Researcher: The target is sorting nexin-12, with this sequence: MSDTAVADTRRLNSKPQDLTDAYGPPSNFLEIDIFNPQTVGVGRARFTTYEVRMRTNLPIFKLKESCVRRRYSDFEWLKNELERDSKIVVPPLPGKALKRHPFRGDEGIFEESFIEERRQGLEQFINKIAGHPLAQNERCLHMFLQEEAIDRNYVAGKVLGEKDC

The starting design is an 82-residue minibinder: PPNMSEEEYERIMEEQIKKMEYIAENYDAEEAIFKEMDKFFDQYSIEELEKMKAVALNMGGPFPKLMAEVAQEIIEEKRAKQ

Modelled complex:
């Protein structure tokens, strides 16, 4: 038993069968929170960023905890990369085929309710895809979750079993 | 044209607003919305942009206000190039 604590996933997404984990070895976990939206810039240069925090005991990840800031187009980049470099079915991002309340206030895409709805959708998206074993083996996911900046010219590939191309 | 009525500017703006609502629901709203606004407003003169800005300020709602802000930024850019 190398872990000092049994993971509790109630803060993010807990699995229905956690009772088994209480009897056996500490369960693996991967928890991703999206929070603290901030709109930065002025005029046409404005955009919203979100804090993306990962916590995990999975050995495939370099960091056991990371916190990076991302914007919507970074998630869009991640989705596109996963769709090109793997055979997994990537879930939709918020804003596609999803319902939202009408834009009724003065702030439009910077309205607090729009930002909160998007935050929730992005959180659902990343937890669904980061939990997928094939996605966990993609370098783009590791860069997205752990590196301060996304290098869109990165060398794509797998984390395990494809090294030294 | 310089003699278009306020009603015609309102109709043009309403159609553009519907397009931006579609974009906001389906794409990265910040980048896509501002790209579309730039494309839309770039085709108009400073005089036309001033009229569109005035119309937008009377229309209410989140997109007309944002469009008025962008129109003003583009007016300033066009004036700076003169």
């Amino acid at each position: 038993m190398s872990d000092t604590a049994v993971a509790d996933t109630r803060r993010l997404n807990s699995k229905p069968q956690d009772l088994t984990d209480a009897y056996g070895p500490p369960s693996n976990f991967l928890e991703i929170d999206i929070f603290n939206p901030q709109t930065v810039g002025v005029g046409r240069a404005r955009f919203t960023t979100y804090e993306v925090r990962m916590r995990t005991n999975l050995p495939i990840f370099k960091l056991k905890e990371s916190c990076v800031r991302r914007r919507y187009s970074d998630f869009e980049w991640l989705k596109n990369e996963l769709e090109r470099d793997s055979k997994i079915v990537v879930p939709p991002l918020p804003g596609k085929a999803l319902k939202r309340h009408p834009f009724r206030g003065d702030e439009g895409i910077f309205e607090e309710s729009f930002i909160e709805e998007r935050r929730q959708g992005l959180e659902q998206f990343i937890n669904k895809i980061a939990g997928h074993p094939l996605a966990q083996n993609e370098r783009c996911l590791h860069m997205f979750l752990q590196e301060e900046a996304i290098d869109r010219n990165y060398v794509a590939g797998k984390v395990l079993g494809e090294k030294d191309c | 044209p310089p003699n278009m009525s306020e009603e015609e500017y309102e109709r043009i703006m309403e159609e553009q607003i519907k397009k931006m609502e579609y974009i906001a629901e389906n794409y990265d709203a910040e980048e896509a919305i501002f790209k579309e606004m730039d494309k839309f407003f770039d085709q108009y003169s400073i005089e036309e942009l001033e009229k569109m800005k005035a119309v937008a300020l009377n229309m209410g709602g989140p997109f007309p206000k944002l469009m008025a802000e962008v129109a003003q930024e583009i007016i300033e850019e066009k004036r700076a190039k003169q």

Where does it sit on the target?

Modeller: It covers a largely loop-built surface, including the basic target residues R44, R46 and R71 and the hydrophobic F103, I109 and F110, with helical S73 and R118 alongside. All structures and changes in binding here are predictions, not measurements.

Researcher: Do Y27L and E30Q together compromise recognition of the target?

Modeller: Yes, predicted recognition is compromised. In the starting design, the binder's loop residue Y27 hydrogen-bonds through its backbone to target R118. E30, in helix 2, lies against target F47, I109 and F110 and hydrogen-bonds to T48. The variant cannot be placed reliably, so its contacts are unknown. Losing the aromatic ring or the charge could matter, but this pair cannot separate them.

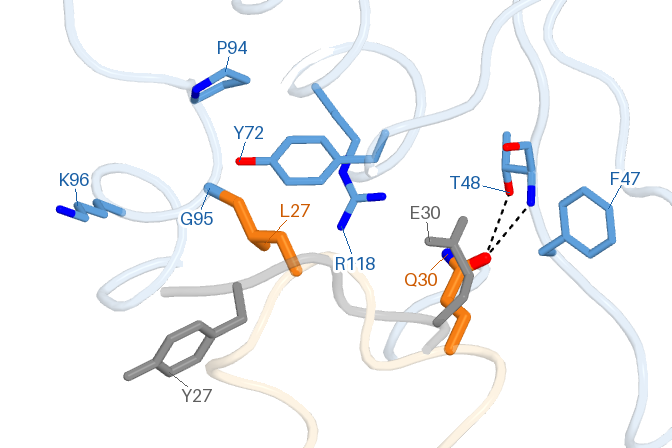
Y27L and E30Q near target F47, T48 and R118, with old side chains gray, new ones orange and target residues blue. In every panel, a dashed line is a polar contact in that particular model; some don't hold up in repeat predictions, and the text doesn't count them.

Researcher: Explain what D28G does to binding.

Modeller: It enhances predicted binding. Binder loop residue D28 forms a salt bridge with target R71 and hydrogen-bonds to S73, but sits near the like charge of E76. Glycine gives up those contacts and makes a backbone hydrogen bond to target R118, replacing the one from binder Y27. Binder E31 takes over the bridge to R71. Relief of repulsion and a more flexible loop plausibly explain the gain. D28G enters the parent sequence, the best design so far, on which each new variant is built.

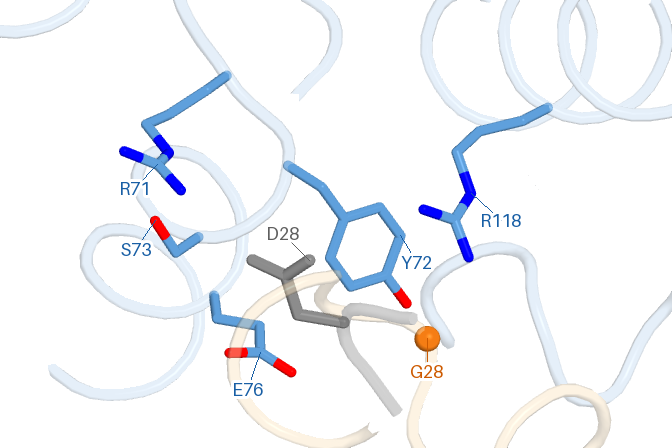
D28G with target R71, S73, E76 and R118.

Researcher: Is L66W likely to make the binder stickier?

Modeller: No, it is predicted to be less sticky. L66, in binder helix 4, only grazes target R46. Tryptophan reaches target G43 and F110 and hydrogen-bonds to the G43 backbone, but the binder loses the salt bridges from K65 to target E107 and from E69 to R46. The large ring may win its contacts at its neighbours' expense. L66 stays.

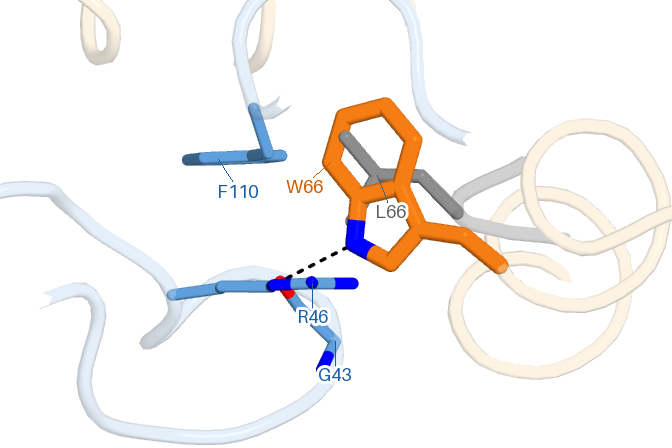
L66W with target G43, R46 and F110, the old binder overlaid on the new pose.

Researcher: Does the E73D variant lose or gain affinity relative to the parent sequence?

Modeller: It loses predicted affinity. E73, also in binder helix 4, forms a salt bridge with target R44 and hydrogen-bonds to its backbone. Aspartate still touches R44 but makes neither bond. It has the same charge and is one methylene shorter, so reach appears to matter here. E73 stays.

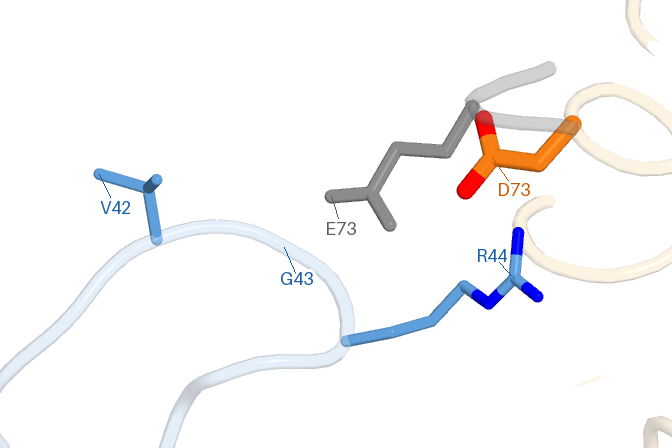
E73D with target V42, G43 and R44.

Researcher: Does F34A compromise recognition?

Modeller: No, predicted recognition improves. F34, in binder helix 2, rests against target R44 and F110, whereas alanine touches only R44. Elsewhere, binder A29, E31 and L66 gain contact with target S73, R71 and G43 respectively, while the bridge from binder E69 to target R46 goes. The smaller residue may let the binder settle differently, though the contacts offer no clear explanation. F34A is carried forward.

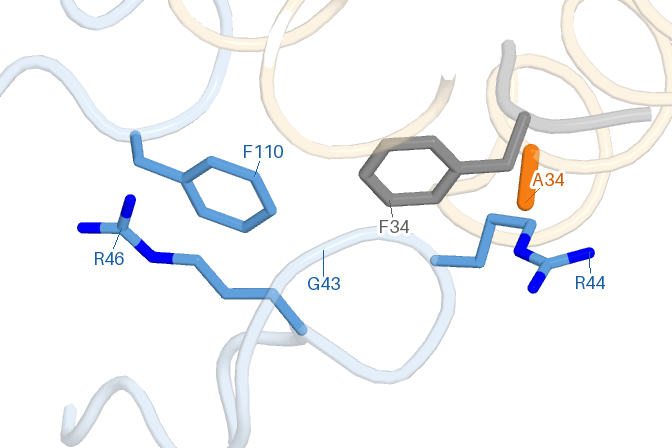
F34A with target R44, R46 and F110.

Researcher: What do M13R and A34F together do to binding?

Modeller: They greatly enhance predicted binding. The restored phenylalanine again meets target R44 and F110, while position 13, in binder helix 1, makes no lasting target contact as either residue. The pose shifts: binder I17 reaches target F103, and binder E30 forms a salt bridge with R118.

This variant differs from the earlier D28G design only by M13R, which suggests that arginine contributes indirectly, though the contacts do not show how. The preference at position 34 may also depend on the pose. Both mutations enter the parent sequence.

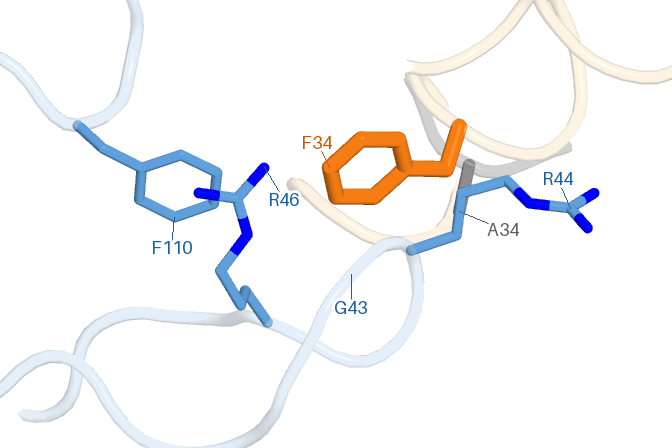
A34F with target G43, R44, R46 and F110.

Researcher: Is A56S likely to make the binder stickier?

Modeller: No, predicted binding is about the same. Position 56, in binder helix 3, has no persistent target contact as alanine or serine, so the added hydroxyl has no evident partner there. The parent sequence stands.

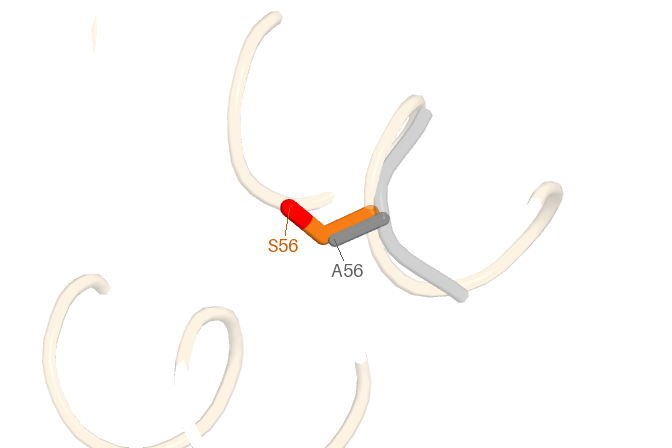
A56S, with no target residue near enough to be drawn.

Researcher: Does the variant with E6K and A24S lose or gain affinity?

Modeller: Neither, by prediction. Both positions are in binder helix 1 and lack stable target contacts in the parent sequence. K6 still has none, and S24 merely brushes target G95 and K96. The charge reversal and the hydroxyl seem too peripheral to matter, and neither is kept.

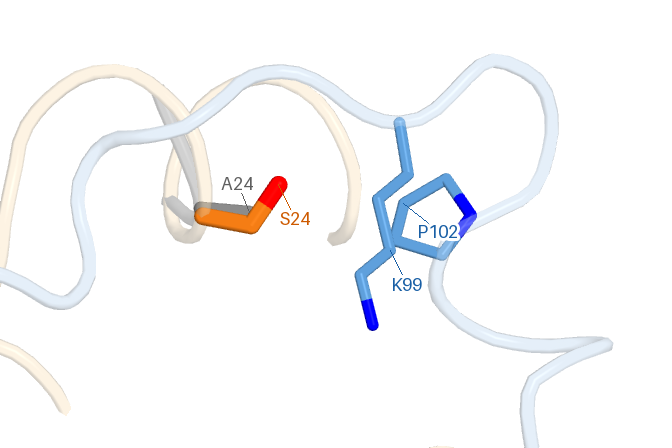
A24S with target K99 and P102.

Researcher: Does E30D compromise recognition?

Modeller: No, predicted recognition is essentially unaffected. The shorter acid loses the salt bridge to target R118, but still lies against F47 and F110 and hydrogen-bonds to the T48 backbone. Binder E21 and F34 also pick up contacts with target F103 and R46 respectively. The bridge therefore looks dispensable when the rest holds. E30 remains in the parent sequence.

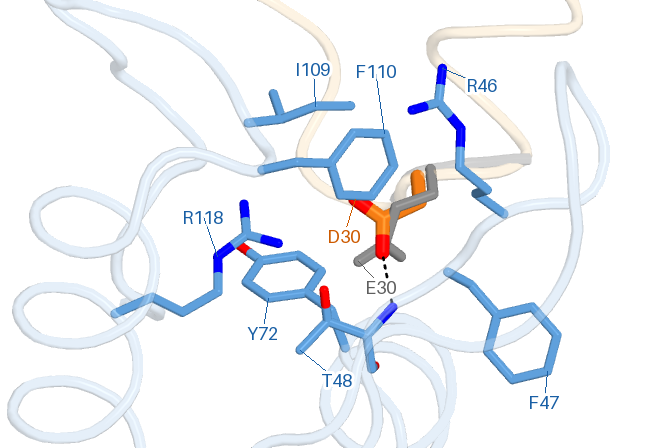
E30D with target F47, T48, F110 and R118.

Researcher: Explain what E77D does to binding.

Modeller: It leaves predicted binding about unchanged. At this position in binder helix 4, either acid forms a salt bridge with target R44. Unlike at binder position 73, the shorter side chain still reaches its partner, which probably explains the tolerance. The mutation is not adopted.

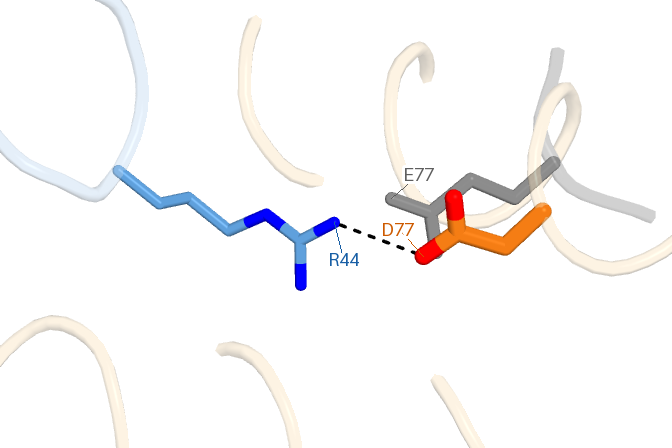
E77D with target R44.

Researcher: Is L66D likely to make the binder stickier?

Modeller: No, it is expected to be less sticky. In the current pose, binder L66 rests on target I109. Aspartate trades that hydrophobic contact for a hydrogen bond to the I109 backbone, and binder P62 loses touch with target G105 and G108. The bond may not repay the cost of stripping water from a charge. Taken with L66W, this suggests that a medium-sized hydrophobic residue fits best, and leucine stays.

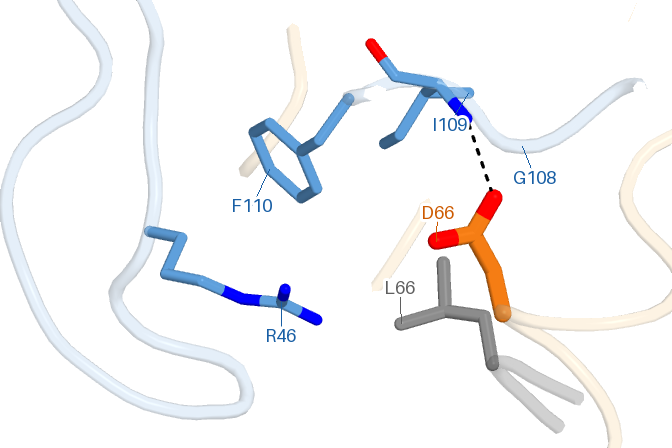
L66D with target R46, G108, I109 and F110.

Researcher: Does the A29F variant lose or gain affinity?

Modeller: It loses a great deal of predicted affinity. Binder loop residue A29 sits against target S73, while phenylalanine lies against Y72 instead. Next door, binder E30 loses its bridge to target R118 and E31 its hydrogen bond to S73. New contacts elsewhere, including a bridge from binder E21 to target R104, do not compensate. The ring probably displaces a closely fitting loop, and it is not kept.

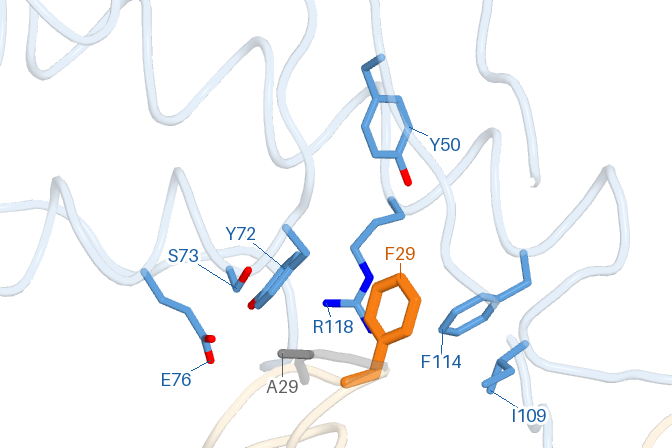
A29F with target Y72, S73, E76 and R118.

Researcher: Does E31W compromise recognition?

Modeller: Yes, predicted recognition is severely compromised. E31, in binder helix 2, forms a salt bridge with target R71 and a hydrogen bond with S73. No dependable pose emerges for the variant. Tryptophan removes the complementary charge and adds considerable bulk, and either could be responsible. E31 stays.

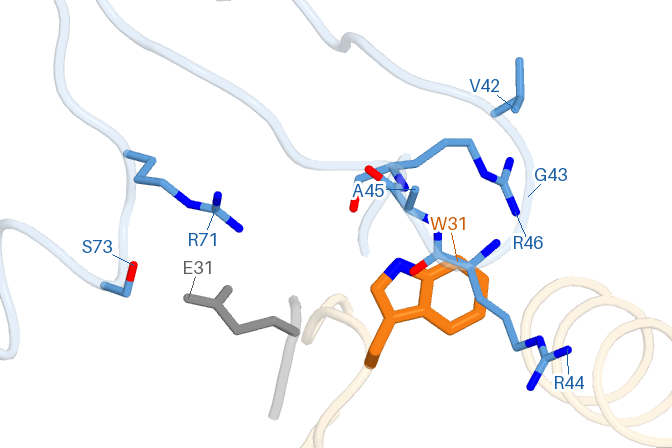
E31W overlaid on the earlier design's pose, with target R44, R46, R71 and S73.

Researcher: What does A29W do to binding?

Modeller: It greatly impairs predicted binding. Where binder A29 fits against target S73, tryptophan leaves the placement of the binder uncertain, so its contacts cannot be read. Together with A29F, this points to too little room for an aromatic ring. Alanine stays.

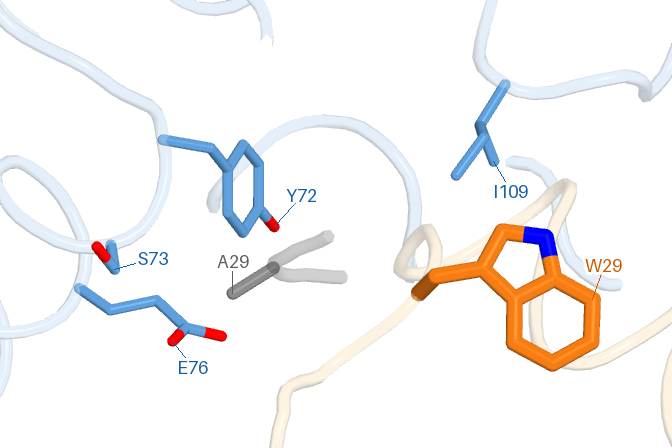
A29W overlaid on the earlier design's pose, with target Y72, S73, E76 and I109.

Researcher: Is M59T likely to make the binder stickier?

Modeller: No, it is predicted to be less sticky. M59, in binder helix 3, lies against target F103, and threonine makes no consistent target contact. The pose shifts and binder I17 also loses F103, although binder K65 gains a bridge to target E107. Short, polar threonine seems unable to cover the ring as a long, flexible methionine does. M59 is retained.

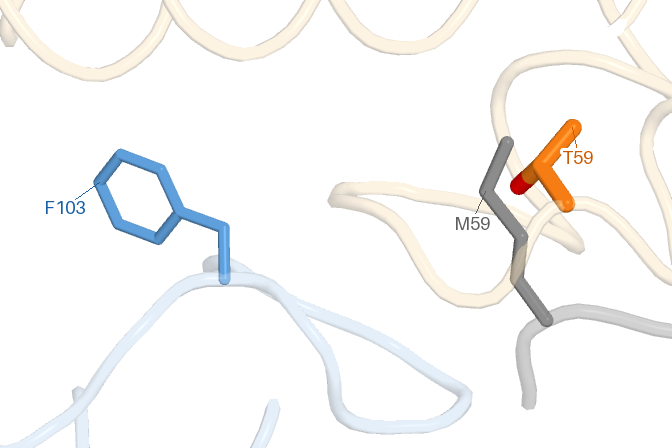
M59T with target F103.

Researcher: Does the variant with A29S and N58D lose or gain affinity?

Modeller: Its predicted affinity is about level with that of the parent sequence. Serine keeps the binder loop's contact with target S73, consistent with room for a small residue. Position 58, in binder helix 3, holds no regular target contact before or after. The bridge from binder E30 to target R118 goes, again without an evident cost. Neither mutation is carried forward.

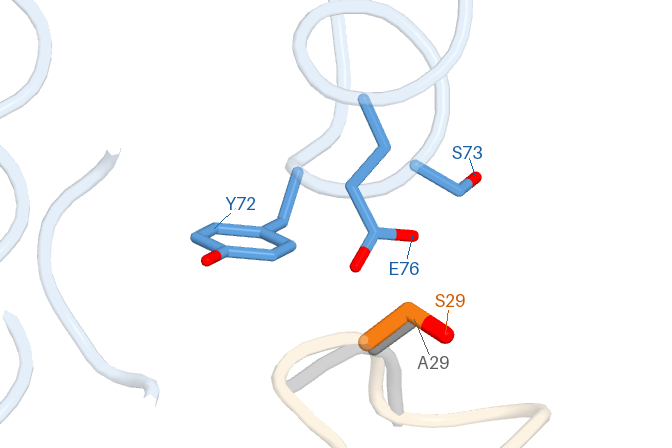
A29S with target Y72, S73 and E76.

Researcher: Does M20F compromise recognition?

Modeller: Yes, predicted recognition is compromised. M20, in binder helix 1, nestles against target F103. Phenylalanine might seem a natural partner for that ring, but it makes no lasting target contact, and binder P64 loses F103 too. The rigid ring probably cannot fit where methionine can bend. M20 stays.

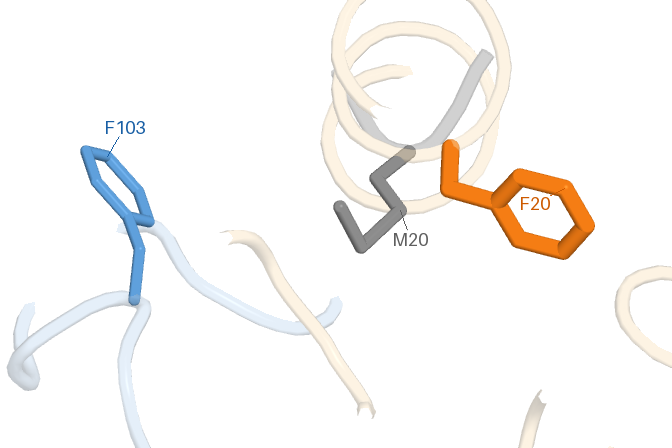
M20F with target F103.

Researcher: Which design comes out best overall?

Modeller: The one carrying M13R and D28G, with F34 as in the starting design. It has a confidently modelled interface and is predicted to bind far better than the start: PPNMSEEEYERIREEQIKKMEYIAENYGAEEAIFKEMDKFFDQYSIEELEKMKAVALNMGGPFPKLMAEVAQEIIEEKRAKQ

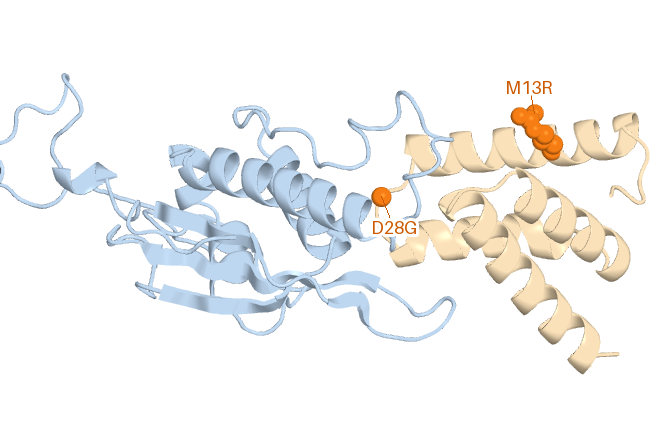
The final complex, with the target pale blue, the binder pale orange and the side chains that differ from the start as orange spheres.

Researcher: What does this target want from a binder?

Modeller: The predictions favor acids facing its arginines: binder E31 at target R71, E69 at R46, and D38, E73 and E77 around R44. Position 73 appears to need glutamate's length, whereas 77 accepts either acid, as does 30 beside target T48.

They also favor hydrophobic cover for target F103 from binder I17, M20, M59 and P64, with flexible methionines at 20 and 59. Binder I33 and L66 cover target I109, and F34 meets F110, although alanine there does better in an earlier pose. The binder loop near target S73 does best with glycine at 28 and a small residue at 29, and R13 seems to help indirectly.

The choices to avoid, by these predictions, are aspartate at binder position 28 near target E76, aromatic bulk at 20, 29, 31 or 66, aspartate at 66 or 73, and threonine at 59.